# Mutating an antibody Fv against a SAP domain-containing protein

The starting design is a 229-residue antibody Fv that sits on a loop and its neighbouring helices in the target, a SAP domain-containing protein from Negativicutes.

Target sequence (possibly one domain of the protein): MIIKEIRKFANEKGIVLPKKATKEVLIHTIQVAEGNNSCYATKKICYDHSCLWHEDCRKTFKNKKSHE

Starting design: VH: QVQLQQSGGGLVQPGGSMKIFCAASGFMSSFKVMDWVRQSPEKGLEWVAEIEKDGDDFETYYAESVKGRFTITRDDSKSRMSLQMNSLRAEDTGIYYCSGDEGYDEYWGQGTTVTVSS VL: DIQLTQTPLSLPVSLGDQASISCRSSQSVFEYNGEAYLHWYLQKPGQSPKLLIYKNTNLASGVPDRFSGSGSGTDFTLKISSVEAEDLGVYFCSQLGSTITFGGGTKLEIK

Here is the predicted structure of the unmutated complex.
Amino acid sequence: MIIKEIRKFANEKGIVLPKKATKEVLIHTIQVAEGNNSCYATKKICYDHSCLWHEDCRKTFKNKKSHE
Amino acid sequence: QVQLQQSGGGLVQPGGSMKIFCAASGFMSSFKVMDWVRQSPEKGLEWVAEIEKDGDDFETYYAESVKGRFTITRDDSKSRMSLQMNSLRAEDTGIYYCSGDEGYDEYWGQGTTVTVSS
Amino acid sequence: DIQLTQTPLSLPVSLGDQASISCRSSQSVFEYNGEAYLHWYLQKPGQSPKLLIYKNTNLASGVPDRFSGSGSGTDFTLKISSVEAEDLGVYFCSQLGSTITFGGGTKLEIK
């Protein structure tokens, strides 16, 4: 999911997102605003298949570890 | 060390158009975000426009005061960012700075003056 | 848009003095993971602004540790523990919400 789609999703729900923020910050802000856990890209394996971020979450987690 | 070098600017009549440029001495593709910020005695520092990397595309954002009149573009192959300014007004007068963000580092150009006056 | 009000407008100091600059926002500044999205800039005469502090408390590259930022919500402070000649100029706060806005500036100058 690209930043354009993330910002569009937030705008449609009236969720304010910051400028100059990482994708992780944007998605965590949405998760918190919707009363969900801010779990995006914090776990190697996620079993919540109803999560909008499921596929992107795994990819971003892997990329974070490879840059550490 | 990356340096941002600006060019363009000068005097233009109200209703006129102008294009200003920001060139990187290094690898511009490393900037996730680049901005235009203007400064005037009356309004101080004022954010104008931003261009943000989003995969292989760029997303653009504008201050309400310039939306529909200004267009930010970026060409990483030429290490150049530009701001096309149309339907210029006296209130658009100021020093225009470009900036670029790379990680937690932020680089600024030297500024170029745009004067909108009859 | 979030309006930022800086005080004082002008701050005359002697070299070696401690200096304190206030930035107050019209609404709470966006916060993530305990970090407010509020930056501090220094503009020296004839130069472009330069980032001093990002996200309230983090020193930008090459900025000496005599600079510090603090605050939360709507009230933020930049402190300089011992003013040096190279610190003179105009200080701006900036917030990064749905738009980017700047404070009106605080001029740090020699008495």
């Amino acid at each position: 999911m690209i930043i354009k789609e993330i910002r569009k999703f937030a705008n449609e729900k009236g969720i304010v997102l910051p400028k100059k923020a990482t994708k992780e910050v944007l998605i965590h802000t949405i998760q918190v605003a919707e009363g969900n856990n801010s779990c995006y890209a914090t776990k190697k394996i996620c079993y919540d298949h109803s999560c909008l971020w499921h596929e992107d979450c795994r990819k971003t987690f892997k990329n974070k570890k490879s840059h550490e | 060390q990356v340096q941002l070098q600006q060019s363009g600017g000068g005097l233009v009549q109200p209703g006129g158009s102008m294009k200003i440029f920001c060139a990187a001495s290094g690898f511009m593709s490393s900037f996730k975000v680049m901005d235009w910020v203007r400064q005037s005695p009356e309004k101080g520092l004022e954010w104008v426009a931003e261009i943000e990397k989003d995969g292989d595309d760029f997303e653009t954002y504008y201050a309400e005061s310039v939306k529909g009149r200004f267009t930010i573009t970026r060409d990483d192959s030429k290490s150049r960012m530009s701001l096309q300014m149309n339907s210029l007004r006296a209130e658009d007068t100021g020093i225009y700075y470009c900036s670029g963000d790379e990680g937690y580092d932020e680089y600024w150009g030297q500024g170029t003056t745009v004067t909108v006056s009859s | 848009d979030i309006q930022l009000t800086q005080t004082p407008l002008s701050l005359p100091v002697s070299l070696g003095d401690q200096a304190s600059i206030s930035c107050r926002s019209s609404q709470s500044v966006f916060e993530y993971n305990g970090e407010a999205y509020l930056h501090w800039y220094l503009q020296k005469p004839g130069q472009s602004p330069k980032l001093l502090i990002y996200k309230n408390t983090n020193l930008a590259s090459g900025v000496p540790d005599r600079f510090s930022g603090s605050g939360s919500g709507t009230d933020f402070t930049l402190k300089i523990s011992s003013v040096e000649a190279e610190d003179l100029g105009v200080y701006f706060c900036s917030q990064l919400g749905s738009t980017i806005t700047f404070g009106g500036g605080t001029k740090l100058e020699i008495k």

Every structure here is predicted, and every outcome is computed from those structures rather than measured. The prefixes H: and L: mark the binder's heavy and light chains, and unprefixed residues belong to the target. Numbering runs sequentially along each chain.

In the starting model, target Lys20 forms salt bridges with H:Asp35, H:Asp101 and H:Glu106. Target Lys19 lies against H:Trp47, H:Tyr61 and CDR-L3. CDR-H2 meets Ile2, Ile3 and Lys4, while the aromatic rings of CDR-L1 cover Pro18, Val25, His28 and Thr29. Each mutant is made from, and compared with, the best design so far, called the working design.

## 1. H:p.Ser30Thr and L:p.Ile100Gln

Is predicted binding up, down or flat after these mutations?

Result: Down, so the starting design stays. L:Ile100 in CDR-L3 rests against target Lys19, whereas H:Ser30 has no steady contact. Polar glutamine may suit the lysine's hydrocarbon stem less well than isoleucine does, but the mutant cannot be placed reliably, and neither mutation is tested alone.

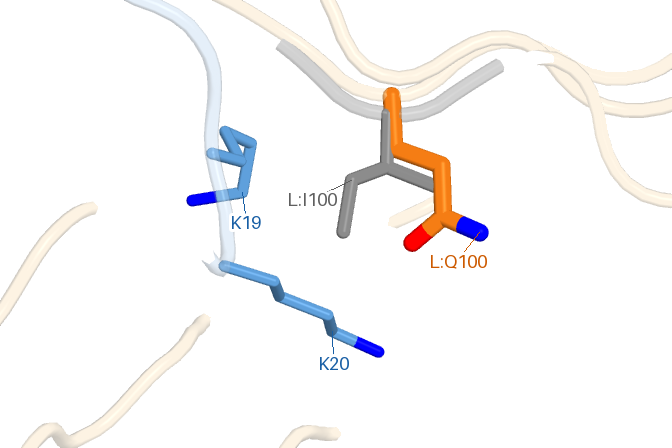
L:p.Ile100Gln is shown with the old side chain in gray, the new one in orange, and target Lys19 and Lys20 in blue. In every panel, a dashed line is a polar contact in that particular model; a bond that most other predictions lack is treated as absent in the text.

## 2. L:p.Gly97Tyr and L:p.Ser98Gly

Is this mutant predicted to improve on the working design?

Result: Yes, an improvement, and both mutations are carried forward. Previously, these CDR-L3 positions offer only backbone hydrogen bonds to target Lys19. Now L:Tyr97 lies across Val16, Leu17 and Pro18, while L:Gly98 keeps its link to Lys19 and pairs with the backbone of Leu17. Nearby, L:Leu96 gains contact with Pro18 and a backbone hydrogen bond to Lys19. Covering nonpolar side chains and pairing backbones could each contribute.

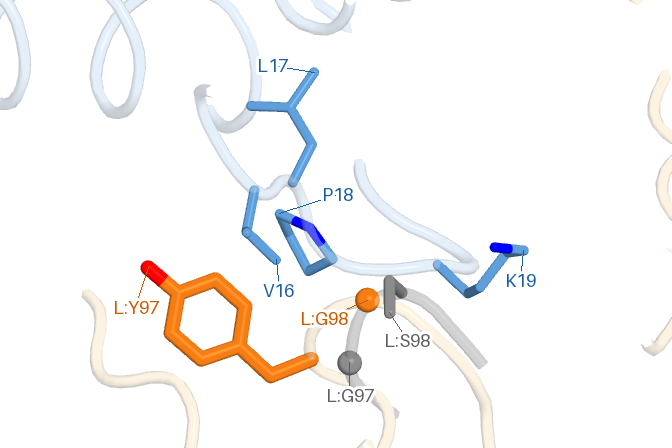
L:p.Gly97Tyr and L:p.Ser98Gly are shown with target Val16, Leu17, Pro18 and Lys19.

## 3. L:p.Tyr32Phe, L:p.Leu96Phe and L:p.Gly98Lys

What is the computed verdict on this combination?

Result: Strongly detrimental, and it is dropped. Phenylalanine lacks the hydroxyl with which L:Tyr32 can hydrogen-bond to target His28. The other mutations add bulk where L:Leu96 and L:Gly98 pair with the backbones of Lys19 and Leu17. A lost bond or crowding could be responsible, but no dependable model of the complex emerges to distinguish them.

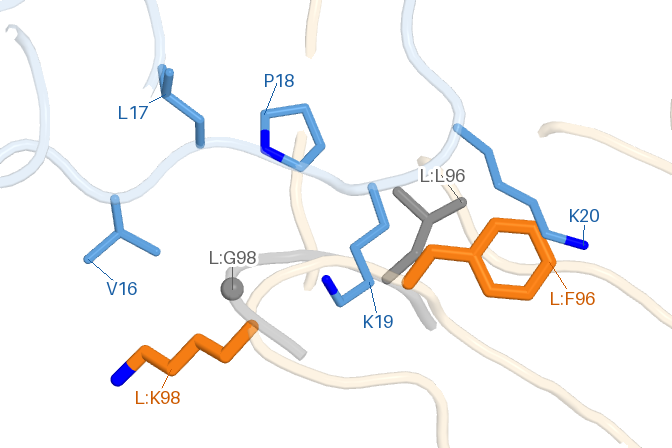
L:p.Leu96Phe and L:p.Gly98Lys appear with the target loop from Val16 to Lys20.

## 4. H:p.Asp105Leu, L:p.Tyr97Gly and L:p.Gly98Ser

Could you say whether these changes are favourable for predicted binding?

Result: No, highly unfavourable, and the working design stands. The light-chain mutations restore the original CDR-L3, removing the ring over target Val16, Leu17 and Pro18 and the glycine paired with Leu17. That plausibly undoes the earlier gain. H:Asp105 has no steady contact, though replacing it might disturb CDR-H3. The mutant's position on the target is uncertain.

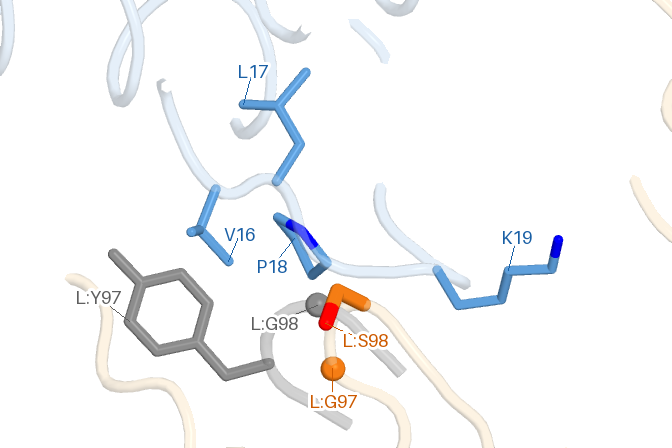
L:p.Tyr97Gly and L:p.Gly98Ser are drawn with target Val16, Leu17, Pro18 and Lys19.

## 5. L:p.Gly98Asn and L:p.Thr99Asp

Is this mutant expected to bind more tightly than the working design?

Result: No; predicted binding is much weaker, and neither mutation is kept. L:Asn98 preserves the backbone bonds to target Leu17 and Lys19 and adds contact with Val16. L:Asp99 turns a glancing contact with Lys19 into a salt bridge. These apparent gains do not explain the loss, although loop strain or the cost of stripping water from polar groups might.

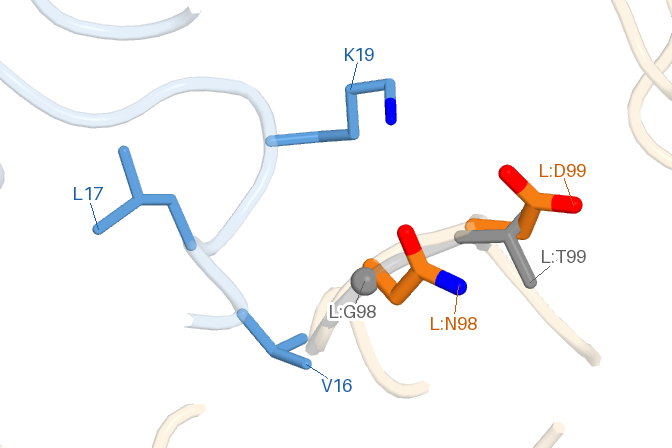
L:p.Gly98Asn and L:p.Thr99Asp are shown with target Val16, Leu17 and Lys19.

## 6. H:p.Asp54Asn and H:p.Asp101Glu

Does modelled binding go up, go down or stay flat?

Result: Sharply down, so the pair is discarded. H:Asp54 touches target Ile2 and Ile3 and hydrogen-bonds to the backbone of Ile3 and Lys4, at the start of a helix, where negative charge is generally welcome. H:Asp101 forms a salt bridge with Lys20. Neutralizing one aspartate or lengthening the other may spoil a precise fit, but the mutant has no trustworthy placement.

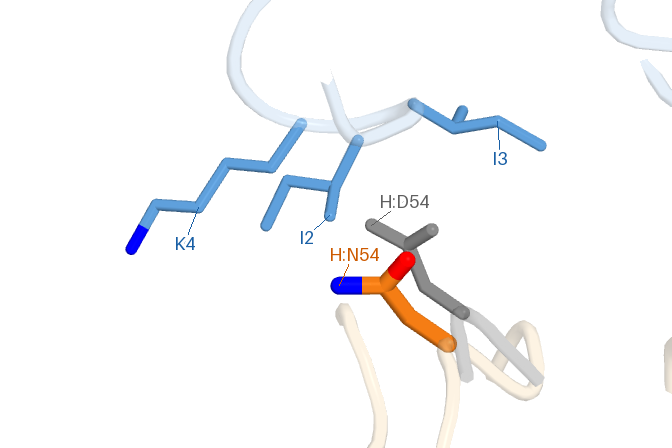
H:p.Asp54Asn appears with target Ile2, Ile3 and Lys4.

## 7. H:p.Glu106Gln and L:p.Tyr97Gly

Is this pair a predicted improvement over the working design?

Result: No, it is on par, and is not adopted. H:Gln106 gives up the salt bridge to target Lys20, and L:Gly97 only brushes the patch that tyrosine covers. L:Leu96 loses Pro18, but L:Tyr37 picks it up, and H:Glu50 meets Lys20. Either the lost contacts are dispensable here or opposing effects cancel.

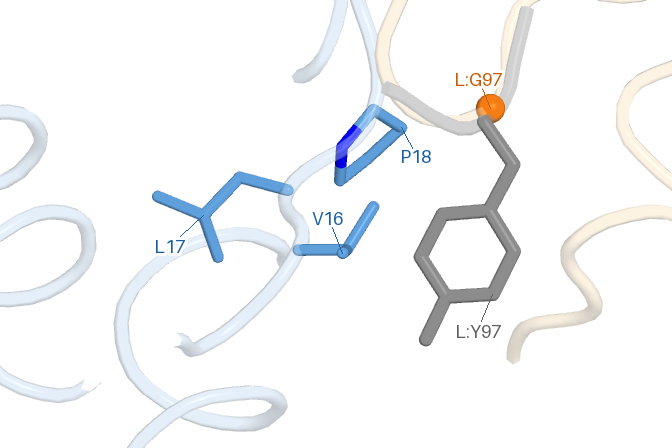
L:p.Tyr97Gly is drawn with target Val16, Leu17 and Pro18.

## 8. H:p.Glu106Gln and L:p.Leu38Phe

What verdict does the prediction give?

Result: Beneficial, and both join the working design. Again H:Gln106 gives up its salt bridge and H:Glu50 comes against target Lys20. L:Phe38, like the leucine before it, makes no steady target contact, but its neighbour L:Tyr37 now reaches Ala21. Meanwhile H:Val33 eases off Lys20, and L:Leu96 and L:Tyr97 ease off Pro18. The contacts offer no clear explanation; the phenylalanine may act indirectly by reshaping the binder.

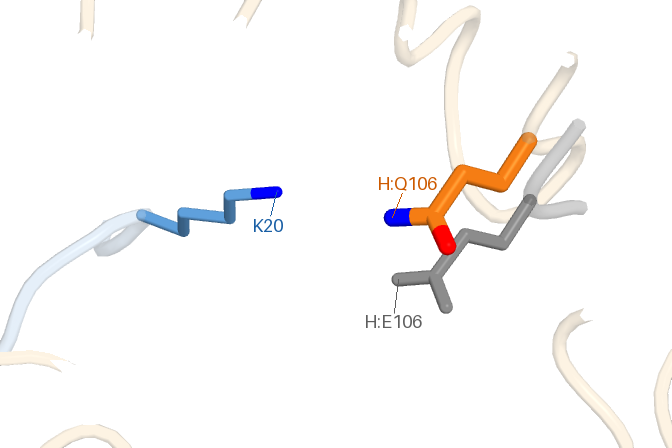
H:p.Glu106Gln is shown with target Lys20.

## 9. H:p.Glu52Met and L:p.Tyr37Met

Would these methionines be favourable for predicted binding?

Result: No, very unfavourable, and both are left behind. In the working design, H:Glu52 skims target Ile3, Arg7 and Ala21, and L:Tyr37 rests on Ala21. Losing a negative charge near Arg7 or a rigid ring in CDR-L1 could matter, but the modelled complex is too uncertain to say.

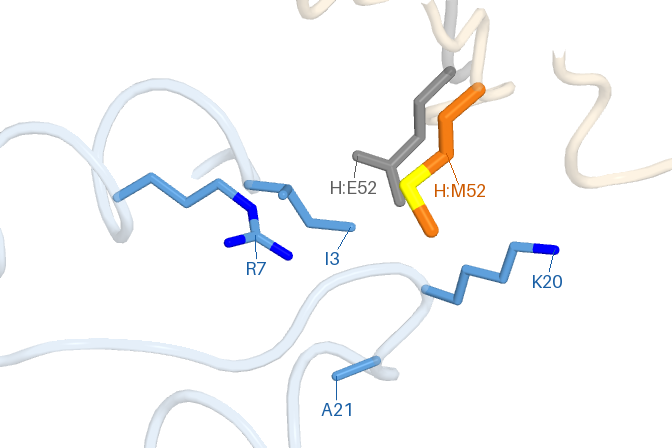
H:p.Glu52Met appears with target Ile3, Arg7, Lys20 and Ala21.

## 10. H:p.Asp35Ser and L:p.Tyr97Arg

Does this mutant bind more tightly in the prediction?

Result: No; computed binding is weaker, and the working design is unchanged. H:Ser35 loses the salt bridge to target Lys20, although H:Val33 and L:Ile100 gain contact with that lysine. L:Arg97 keeps Val16 but loses Leu17. Both mutations make the binder more positive, which probably suits this lysine-bearing loop poorly.

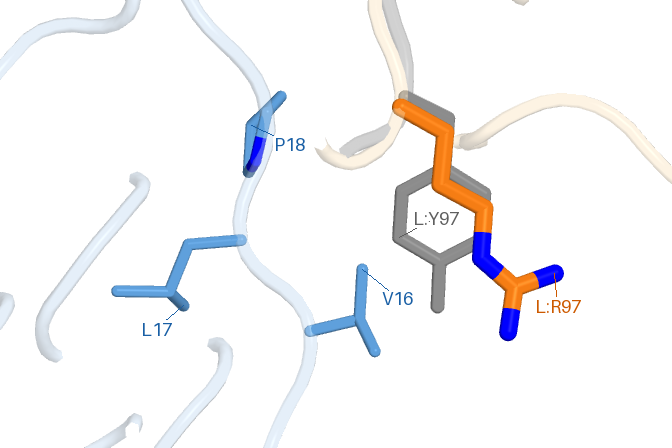
L:p.Tyr97Arg is drawn with target Val16, Leu17 and Pro18.

## 11. L:p.Phe30Ser and L:p.Ile100Leu

Up, down or flat: where does predicted binding go?

Result: Far down, so neither is retained. L:Phe30 covers target Pro18, Val25 and Thr29, whereas the small, polar serine makes no lasting contact. L:Leu100 only grazes Lys19. A new salt bridge from H:Glu50 to Lys19, among other shifts, does not compensate. Lost nonpolar contact is a likely cause, at either position or both.

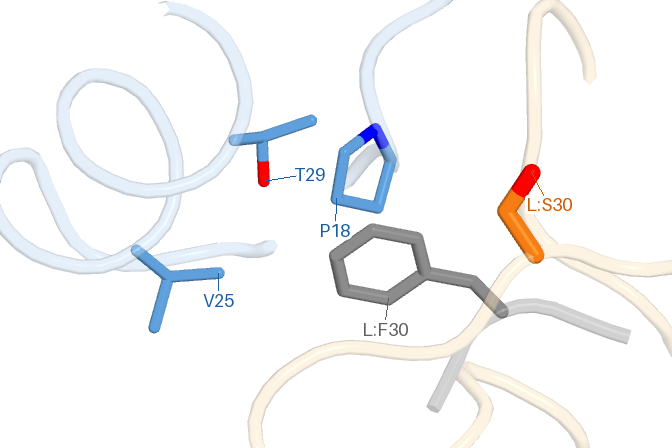
L:p.Phe30Ser is shown with target Pro18, Val25 and Thr29.

## 12. L:p.Tyr97Leu and L:p.Gly98Lys

Does this pair improve on the working design's modelled binding?

Result: No, it is about level, and is not carried forward. L:Leu97 contacts target Val16 and Leu17 as tyrosine does. L:Lys98 retains the backbone bonds to Leu17 and Lys19 and also touches Val16. Glycine thus appears not to be essential here, and this lysine need not be the cause of mutant 3's decline.

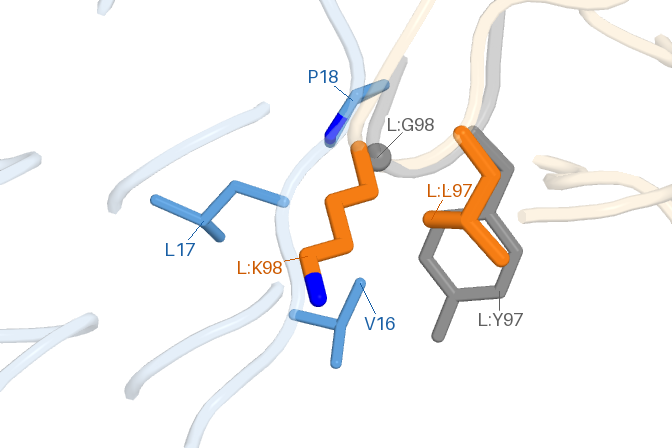
L:p.Tyr97Leu and L:p.Gly98Lys appear with target Val16, Leu17 and Pro18.

## 13. H:p.Val33Tyr, H:p.Glu59Ser and L:p.Tyr37Asp

What is the predicted verdict on these mutations?

Result: Beneficial, and all three enter the working design. Where valine hardly reaches target Lys20, H:Tyr33 lies against it and hydrogen-bonds to the backbone of Ala21. L:Asp37 gives up Ala21 and just brushes Pro18 and Lys19. H:Ser59 largely releases Lys4, which gains a hydrogen bond with the backbone of H:Phe58. Elsewhere, L:Tyr97 regains Pro18 and H:Asp54 loses Ile2. The new tyrosine is an appealing explanation, but no mutant isolates it.

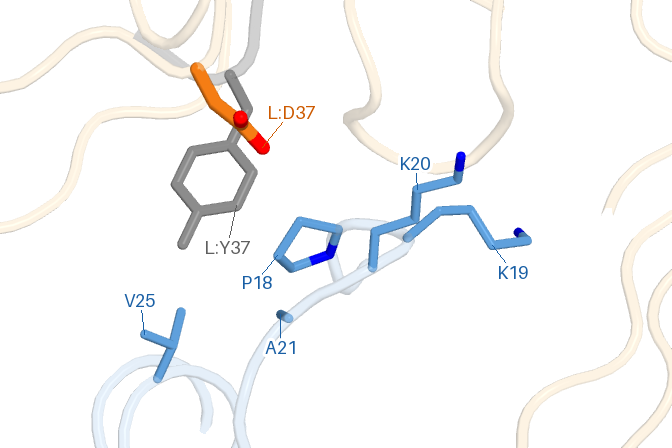
L:p.Tyr37Asp is drawn with target Pro18, Lys19, Lys20, Ala21 and Val25.

## 14. L:p.Leu96Lys and L:p.Gly98Val

Could you say whether the prediction finds this change favourable?

Result: No, strongly unfavourable, and it is set aside. L:Lys96 keeps leucine's contacts with target Lys19 and Lys20 but brings positive charge beside them. L:Val98 holds its bond to Lys19 and loses the backbone pairing with Leu17. Charge repulsion may contribute, as may valine's branching close to the backbone, since glycine, asparagine and lysine can all maintain that pairing.

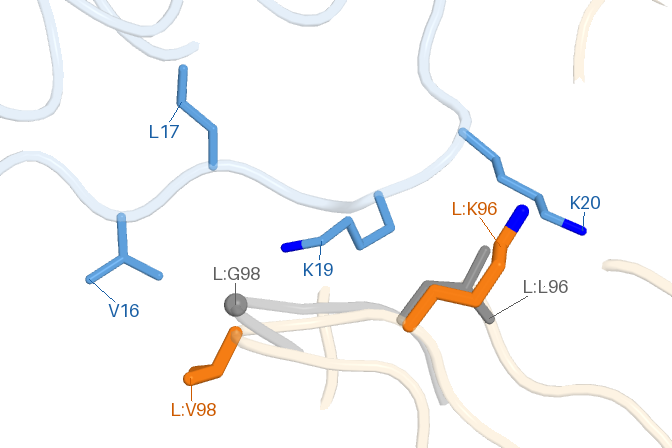
L:p.Leu96Lys and L:p.Gly98Val are shown with target Val16, Leu17, Lys19 and Lys20.

## 15. H:p.Glu50Leu, H:p.Phe58Lys and L:p.Tyr32Leu

Is tighter binding predicted for this mutant?

Result: No; expected binding is far weaker, and the working design stays. The mutations remove an acid beside target Lys20, introduce a positive charge near Lys4, and replace a tyrosine that rests on Val25 and His28 and hydrogen-bonds to Glu24 and His28. Any of these could hurt, and without a reliable bound arrangement the new contacts are unknown.

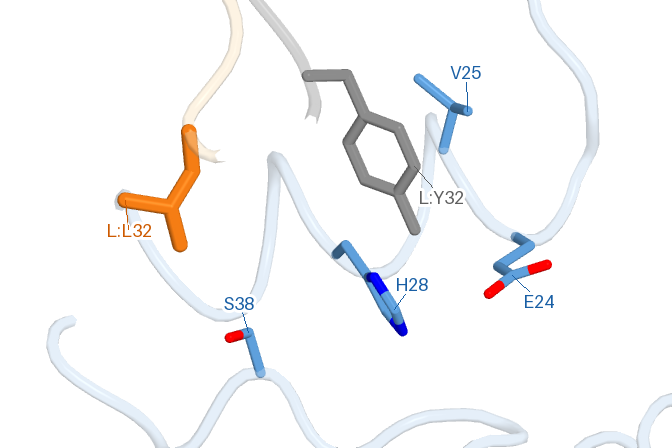
L:p.Tyr32Leu, laid onto the earlier design's pose, appears with target Glu24, Val25, His28 and Ser38.

## Which design comes out best?

Mutant 13 does, with predicted binding far better than the start's and an interface modelled with moderate confidence. It carries H:p.Val33Tyr, H:p.Glu59Ser, H:p.Glu106Gln, L:p.Tyr37Asp, L:p.Leu38Phe, L:p.Gly97Tyr and L:p.Ser98Gly.

Final design: VH: QVQLQQSGGGLVQPGGSMKIFCAASGFMSSFKYMDWVRQSPEKGLEWVAEIEKDGDDFSTYYAESVKGRFTITRDDSKSRMSLQMNSLRAEDTGIYYCSGDEGYDQYWGQGTTVTVSS VL: DIQLTQTPLSLPVSLGDQASISCRSSQSVFEYNGEADFHWYLQKPGQSPKLLIYKNTNLASGVPDRFSGSGSGTDFTLKISSVEAEDLGVYFCSQLYGTITFGGGTKLEIK

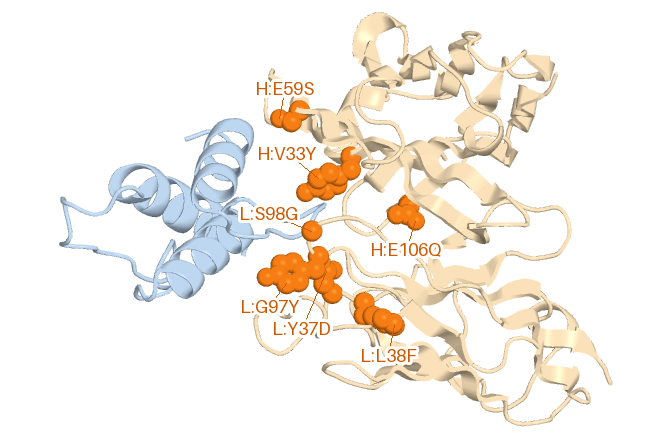
The whole final complex shows the target in pale blue and the binder in pale orange, with side chains that differ from the start as orange spheres.

## What does this target want from a binder?

Because the mutations come in groups, preferences at single positions are inferences. Around target Lys20, the predictions favour the short acids H:Asp35 and H:Asp101 with the ring of H:Tyr33 alongside, while the charge of H:Glu106 is dispensable. Target Lys19 is flanked by the aromatic H:Trp47 and H:Tyr61 and the nonpolar L:Ile100. At the first helix, the favoured design keeps H:Asp54 on the backbone of Ile3 and H:Glu52 against Arg7.

On the light chain, the predictions favour aromatic L:Phe30 over Pro18, Val25 and Thr29, and L:Tyr32 hydrogen-bonded to Glu24 and His28. They also favour a CDR-L3 that pairs its backbone with Leu17 and Lys19, using L:Leu96, L:Tyr97 and L:Gly98, though L:Leu97 with L:Lys98 does about as well.

The predictions disfavour combinations that strip the rings from L:Phe30 or L:Tyr32, alter the contacting heavy-chain aspartates, put positive charge in place of L:Leu96 or L:Tyr97, or disrupt the backbone pairing. An extra salt bridge is no guarantee of better predicted binding.